Scientist: Which surface of the target, a Fido domain-containing protein from a Bacteroidota bacterium, does the binder cover? We start with an 86-residue minibinder.

Target sequence: MSVANQILDKAFVHAFLKESNLIEGVTDDDSLVQAWKAWDYLMKEDVLTKDVVLHTHKILMAHQKIRADQKGHFRKLNVTVGGYEAPDWKEVPNRMWAWTLEAMRRSPPIDDKQLHIEYEKIHPFVDGNGRTGRMFMNWMRIKRLNKPLLIILDSEKDSYYSWFR

Starting binder: EKTEEEEEEEELELLEEILDVLVERLEAQAGQFSDATIQIYFEILEILEFLVDNVGSLLPERARKLKSKIRAAKRKVRRLARRRRR

Computed backbone of the complex, before any changes:
């Protein structure tokens, strides 16, 4: 791959990560650095396992003001998402295991948008679900579906939120 | 050891290569791009034009030619943006 291709790929990833942070109201440079580290880790992985999901979250959230035992660990409390109760936290490990099997299904591979919708329905973490979910959606696009990186703008987030209604 | 002129030529060559790759991707993949991606293409083209203006004055004809190519690419991006609003 040419140097020019590498530069352009990095420019588009930068835009993706920055806008993904903005959707969550995250604007600081340190958070963008952690998003880059999480992305670089994730793009080296060819199989999307529970451990890959947990480690991506741990890297992404490293400097965030949540408890250290919540970074890279599934939630252990019940939450409401968009006016509905997310699954009981005790079910999250089994649902995430099933979700990773769906992500790796070969015939036919799951659609990237559908994979993201199912991820958010599980809502596996206390925080960072949106940013990690969008990373896994783009992992699916790039690694499995041969599709270009999808960037969702903060300014268009109402359209994006309609995916989850 | 490189002269200042040789360094400027290498910088302009890299900027032109980036432009050529960007245009090639636009032509091959525009139908798959989101509106966000098209806007980012335009922003990258504006950054390239700014960088050409700031490379220096040692190769002004080469810089002028590259700037003209960048402006042509910006027109192409504008046309694609108009088509997608339908």
């Amino acid at each position: 791959m040419s140097v020019a291709n590498q530069i352009l790929d990095k420019a588009f990833v930068h835009a993706f990560l920055k806008e993904s942070n903005l959707i969550e109201g995250v604007t600081d440079d340190d958070s963008l650095v952690q998003a880059w580290k999480a992305w670089d880790y994730l793009m080296k992985e060819d199989v999307l396992t529970k451990d890959v999901v947990l480690h991506t979250h741990k890297i992404l959230m490293a400097h965030q003001k949540i408890r250290a035992d919540q970074k890279g660990h599934f939630r252990k409390l019940n939450v409401t998402v968009g006016g509905y109760e997310a699954p009981d936290w005790k079910e999250v490990p089994n649902r995430m295991w099933a979700w990773t099997l769906e992500a790796m299904r070969r015939s036919p591979p799951i659609d990237d948008k559908q994979l993201h919708i199912e991820y958010e329905k599980i809502h596996p973490f206390v925080d960072g679900n949106g940013r990690t979910g969008r990373m896994f959606m783009n992992w699916m696009r790039i690694k499995r579906l041969n599709k270009p990186l999808l960037i969702i703008l903060d300014s268009e987030k109402d359209s994006y939120y309609s995916w989850f209604r | 050891e490189k002269t200042e002129e040789e360094e400027e030529e290498e910088e302009l060559e890299l900027l032109e290569e980036i432009l050529d790759v960007l245009v090639e991707r636009l032509e091959a993949q525009a139908g798959q791009f989101s509106d966000a991606t098209i806007q980012i293409y335009f922003e990258i083209l504006e950054i390239l034009e700014f960088l050409v203006d700031n490379v220096g004055s040692l190769l002004p004809e080469r810089a002028r030619k590259l700037k003209s190519k960048i402006r042509a690419a910006k027109r192409k991006v504008r046309r694609l943006a108009r088509r997608r609003r339908r």

Colleague: It covers the target's N-terminal helix and a largely nonpolar loop near the C-terminus. All structures and binding effects here are computed, not measured.

Scientist: The first step mutates the binder from I to H at position 44, in its second helix. What does I44 touch?

Colleague: That is unclear, since the starting binder has no reliable placement on the target. Predicted binding is weaker with histidine. The placement stays uncertain, so contacts offer no explanation, and I44 stays.

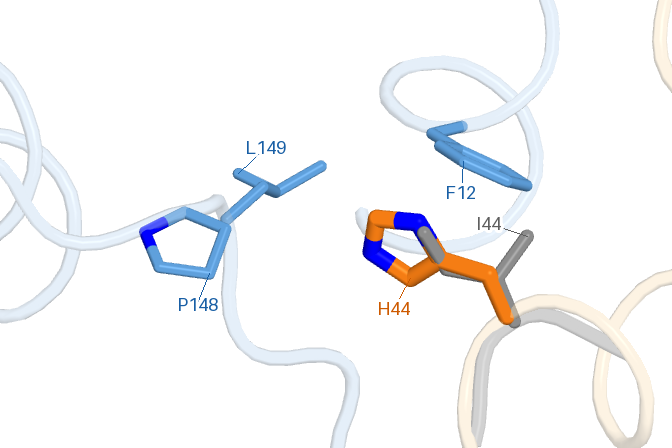
I to H at position 44 near target F12, P148 and L149, overlaying the old binder on the new pose, with the old side chain gray, the new orange and target residues blue. Dashes in these pictures mark polar contacts in a single prediction; the discussion ignores those that don't recur across predictions.

Scientist: What about A to G at position 36, in the same helix, whose contacts are equally uncertain?

Colleague: That is expected to enhance affinity greatly, and gives the new working design. G36 lies lightly against target I151, L153 and E156. Removing the methyl group probably lets the helix approach this loop closely.

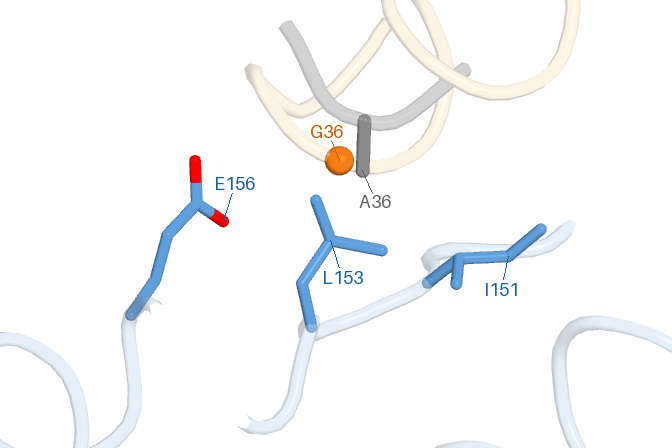
A to G at position 36, with target I151, L153 and E156.

Scientist: Next come I to L at position 18 and T to G at position 37. I18, in the binder's first helix, rests on target A4, I7 and L8, while T37 hydrogen-bonds to the backbone of target L149 and I151.

Colleague: Predicted binding is much weaker, so both are dropped. L18 keeps the same partners, but G37 loses those bonds, and binder Q32 and S34 lose contacts too. The missing threonine hydroxyl is the likelier cause, though neither mutation is tested alone.

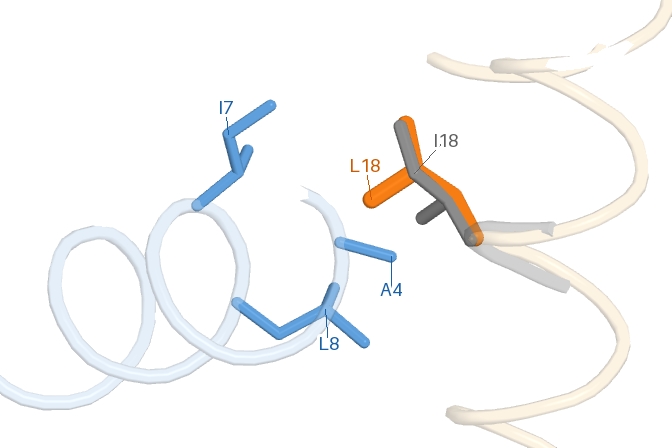
I to L at position 18, with target A4, I7 and L8.

Scientist: And L to T at position 22, where leucine sits against target L8 and F12?

Colleague: It is predicted to be very harmful, and L22 stays. Threonine only grazes L8 and misses F12. It is probably too short and polar for this hydrophobic patch.

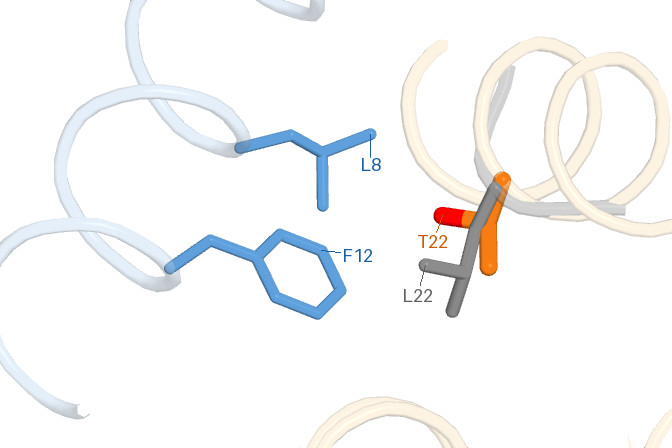
L to T at position 22, with target L8 and F12.

Scientist: How does F to I at position 42 fare? F42 has no lasting contact with the target.

Colleague: It is predicted to be harmless, but brings no gain and is not kept. Isoleucine also stays clear of the target, which may explain the indifference.

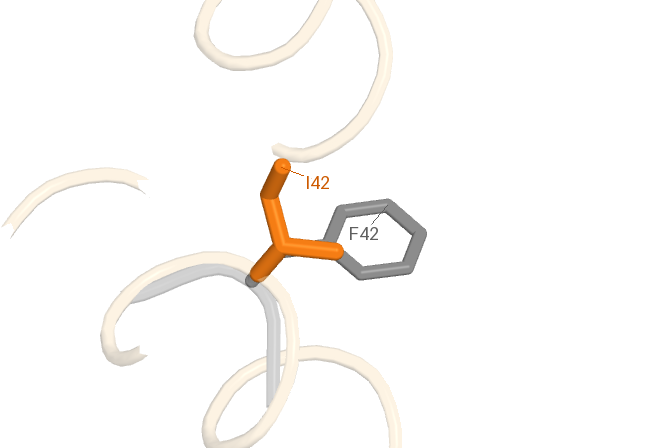
F to I at position 42, with no target residue close enough to draw.

Scientist: Consider R to K at position 25 with Q to E at position 29. R25 hydrogen-bonds to target N5, including its backbone, and forms a salt bridge with D9. Q29 leans on target P148.

Colleague: The pair is expected to reduce affinity sharply and is discarded. K25 keeps the salt bridge but loses the N5 bonds, while E29 still meets P148. Lysine may be unable to bridge several partners as arginine does, although E29 could share the blame.

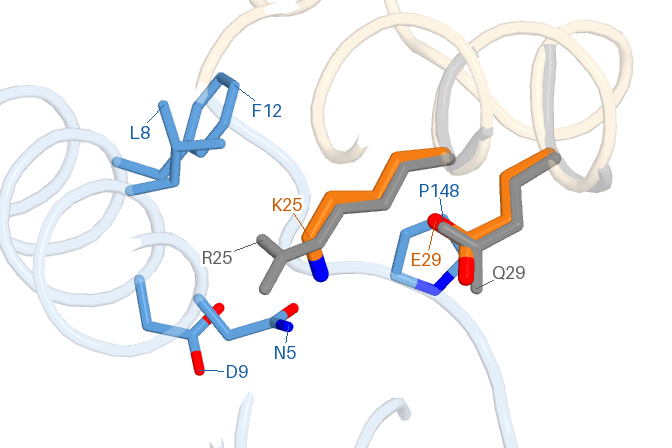
R to K at position 25 and Q to E at position 29, with target N5, D9 and P148.

Scientist: What if that same arginine changes alone, R to Y at position 25?

Colleague: Predicted binding is far weaker, so R25 remains. Tyrosine hydrogen-bonds to target N5 but loses the backbone bond and the D9 salt bridge. Both replacements suggest this site needs positive charge and several hydrogen-bond donors together.

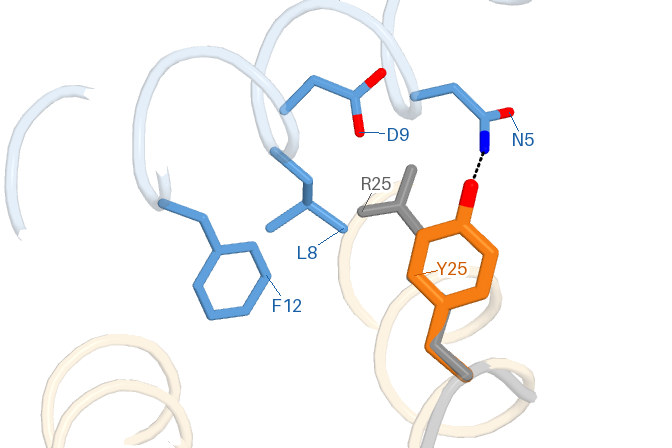
R to Y at position 25, with target N5, L8, D9 and F12.

Scientist: Another step combines F to Y at position 33 and G to N at position 36. F33, in the binder's loop, contacts target P148, and G36 skims the target's loop.

Colleague: Together they are predicted to be very harmful, and neither is kept. Y33 leaves P148 and just brushes target R141, N36 presses on target L153, and binder Q32 loses its hold on R141 and P148. Added bulk at either position may displace the binder's loop.

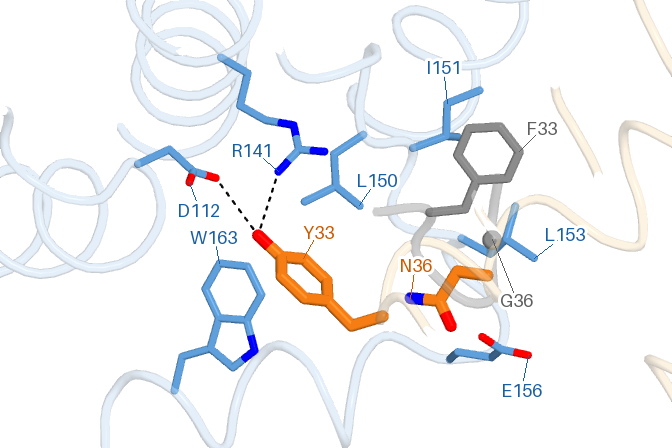
F to Y at position 33 and G to N at position 36, with target R141, I151, L153 and E156.

Scientist: What happens with Q to Y at position 39, where glutamine lies against target L153?

Colleague: Predicted binding is stronger, and Y39 joins the working design. The partner is still L153, but an aromatic ring probably covers that leucine better than a polar amide.

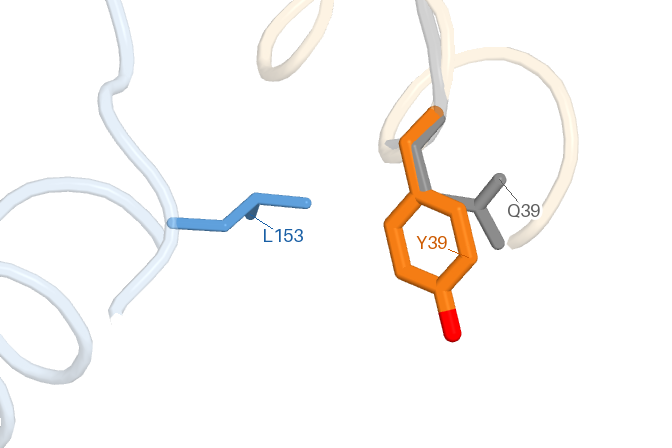
Q to Y at position 39, with target L153.

Scientist: Now take L to F at position 26 and F to L at position 33. L26 has no stable target contact, and F33 rests on target P148.

Colleague: This is expected to enhance affinity, and both carry forward. F26 makes no stable contact either, L33 keeps P148, and binder Q32 loses its backbone bond to target R141. The contacts do not explain the gain.

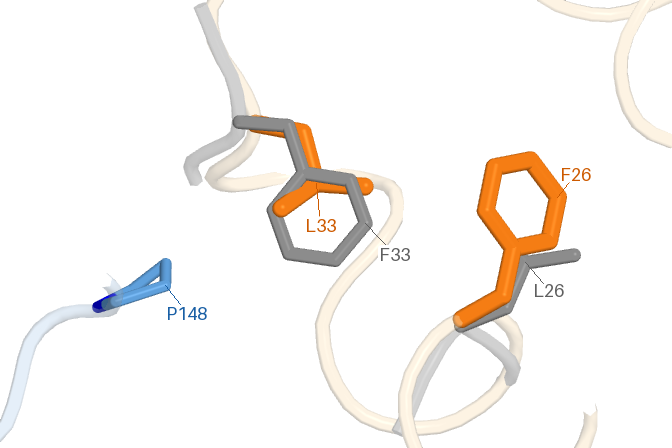
L to F at position 26 and F to L at position 33, with target P148.

Scientist: What about I to M at position 18, V to I at position 21, Q to D at position 32 and Y to K at position 39? On the target, I18 touches A4, I7 and L8, V21 touches A4 and L8, Q32 touches P148, and Y39 touches L153.

Colleague: Predicted binding is about the same, so none is adopted. M18 and K39 keep their partners, I21 adds target N5, and D32 adds target K147 and a backbone bond to R141. Binder R25 loses its bond to N5's backbone, so gains and losses may cancel.

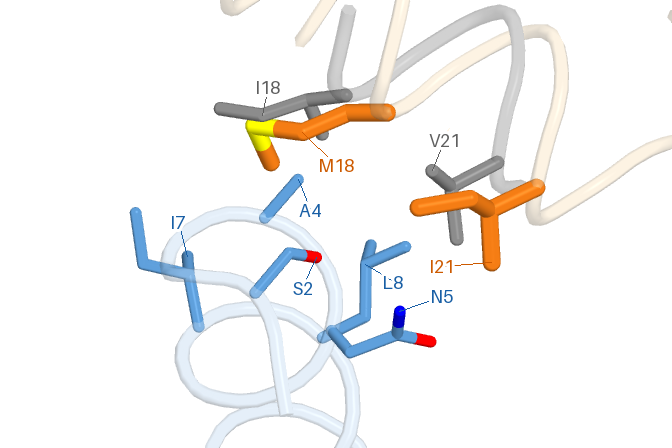
I to M at position 18 and V to I at position 21, with target A4, N5, I7 and L8.

Scientist: Then there is Q to H at position 29, Q to D at position 32, S to N at position 34 and A to G at position 73. Q29 and Q32 contact target P148, S34 contacts target L150 and bonds to I151's backbone, and A73 has no steady partner.

Colleague: The set is predicted to be helpful, and all four enter the working design. H29 and N34 preserve the old contacts, and G73 remains off the interface. D32 adds target K147 and the backbone bond to R141. Aspartate may suit those basic neighbors, but it also appears in the preceding neutral step and cannot take sole credit.

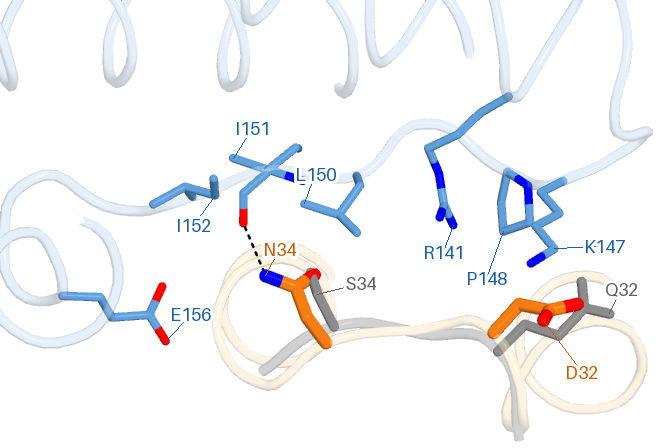
Q to D at position 32 and S to N at position 34, with target R141, K147, P148, L150 and I151.

Scientist: And E to D at position 8, where the binder makes no persistent target contact?

Colleague: It is predicted to be harmless, with no benefit, so E8 stays. Aspartate keeps the charge and likewise has no partner, probably leaving the interface undisturbed.

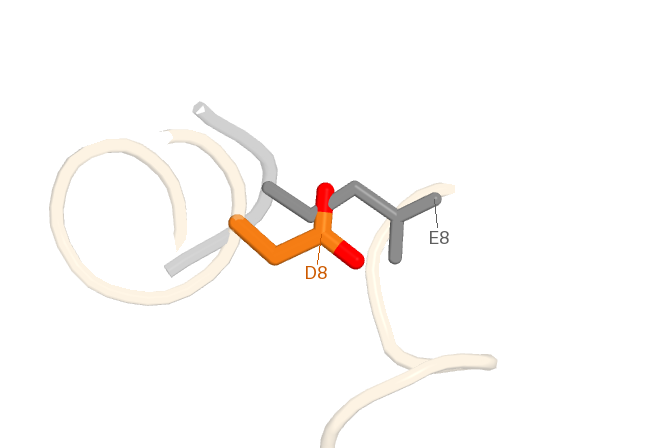
E to D at position 8, with no target residue near enough to show.

Scientist: How about N to Q at position 34 with G to E at position 36? N34 contacts target L150 and bonds to I151's backbone, and G36 now makes a backbone hydrogen bond to target E156.

Colleague: They are expected to reduce affinity greatly and are dropped. Q34 keeps L150 but loses the I151 bond. E36 lies against L153 and E156 without glycine's bond, and binder D32 loses its contacts. Crowding and like-charge repulsion are plausible, but the longer Q34 may also contribute.

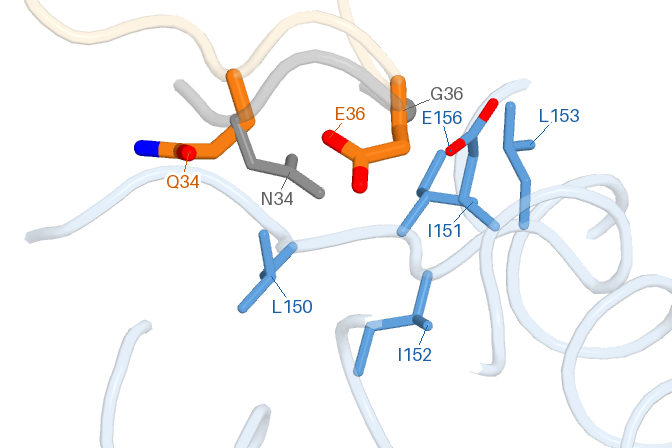
N to Q at position 34 and G to E at position 36, with target L150, I151, L153 and E156.

Scientist: What does V to I at position 21 do alone? Valine currently touches target L8.

Colleague: Predicted binding is essentially unchanged, and V21 stays. Isoleucine also reaches target A4 and N5, but those extra contacts apparently add little.

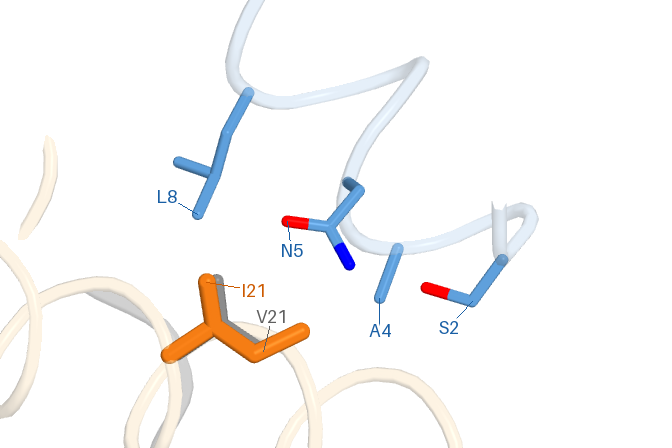
V to I at position 21, with target A4, N5 and L8.

Scientist: Which design is best overall?

Colleague: The working design carrying F26, H29, D32, L33, N34, G36, Y39 and G73. Its predicted binding is far stronger than the start's, with a confidently modelled interface.

Final binder: EKTEEEEEEEELELLEEILDVLVERFEAHAGDLNDGTIYIYFEILEILEFLVDNVGSLLPERARKLKSKIRAGKRKVRRLARRRRR

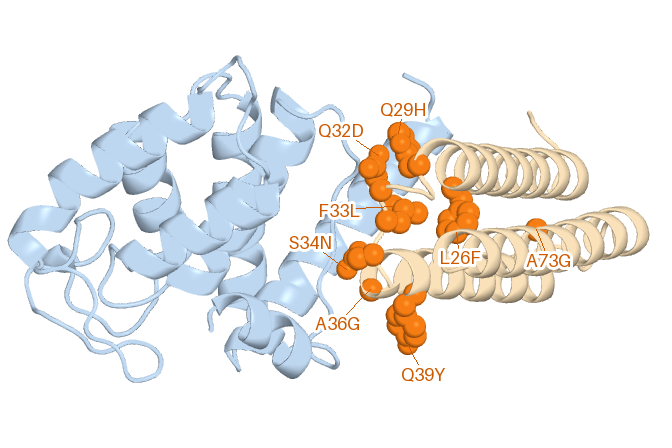
The final complex, with the target pale blue, the binder pale orange and side chains that differ from the start as orange spheres.

Scientist: So what does this target want from a binder?

Colleague: The predictions favor nonpolar side chains at binder positions 18, 22, 40 and 44, covering the target's helix around L8 and F12, with arginine at 25 bridging target N5 and D9. Along the target's loop, they favor glycine at 36, tyrosine at 39 against L153, and short polar side chains at 34 and 37 bonding to I151's backbone. Binder H29, D32 and L33 surround target P148, though their individual worth is unresolved. The predictions argue against a small polar residue at 22 or replacing R25 and, less certainly because those mutations come in pairs, against removing T37's hydroxyl or putting bulk or negative charge at 36.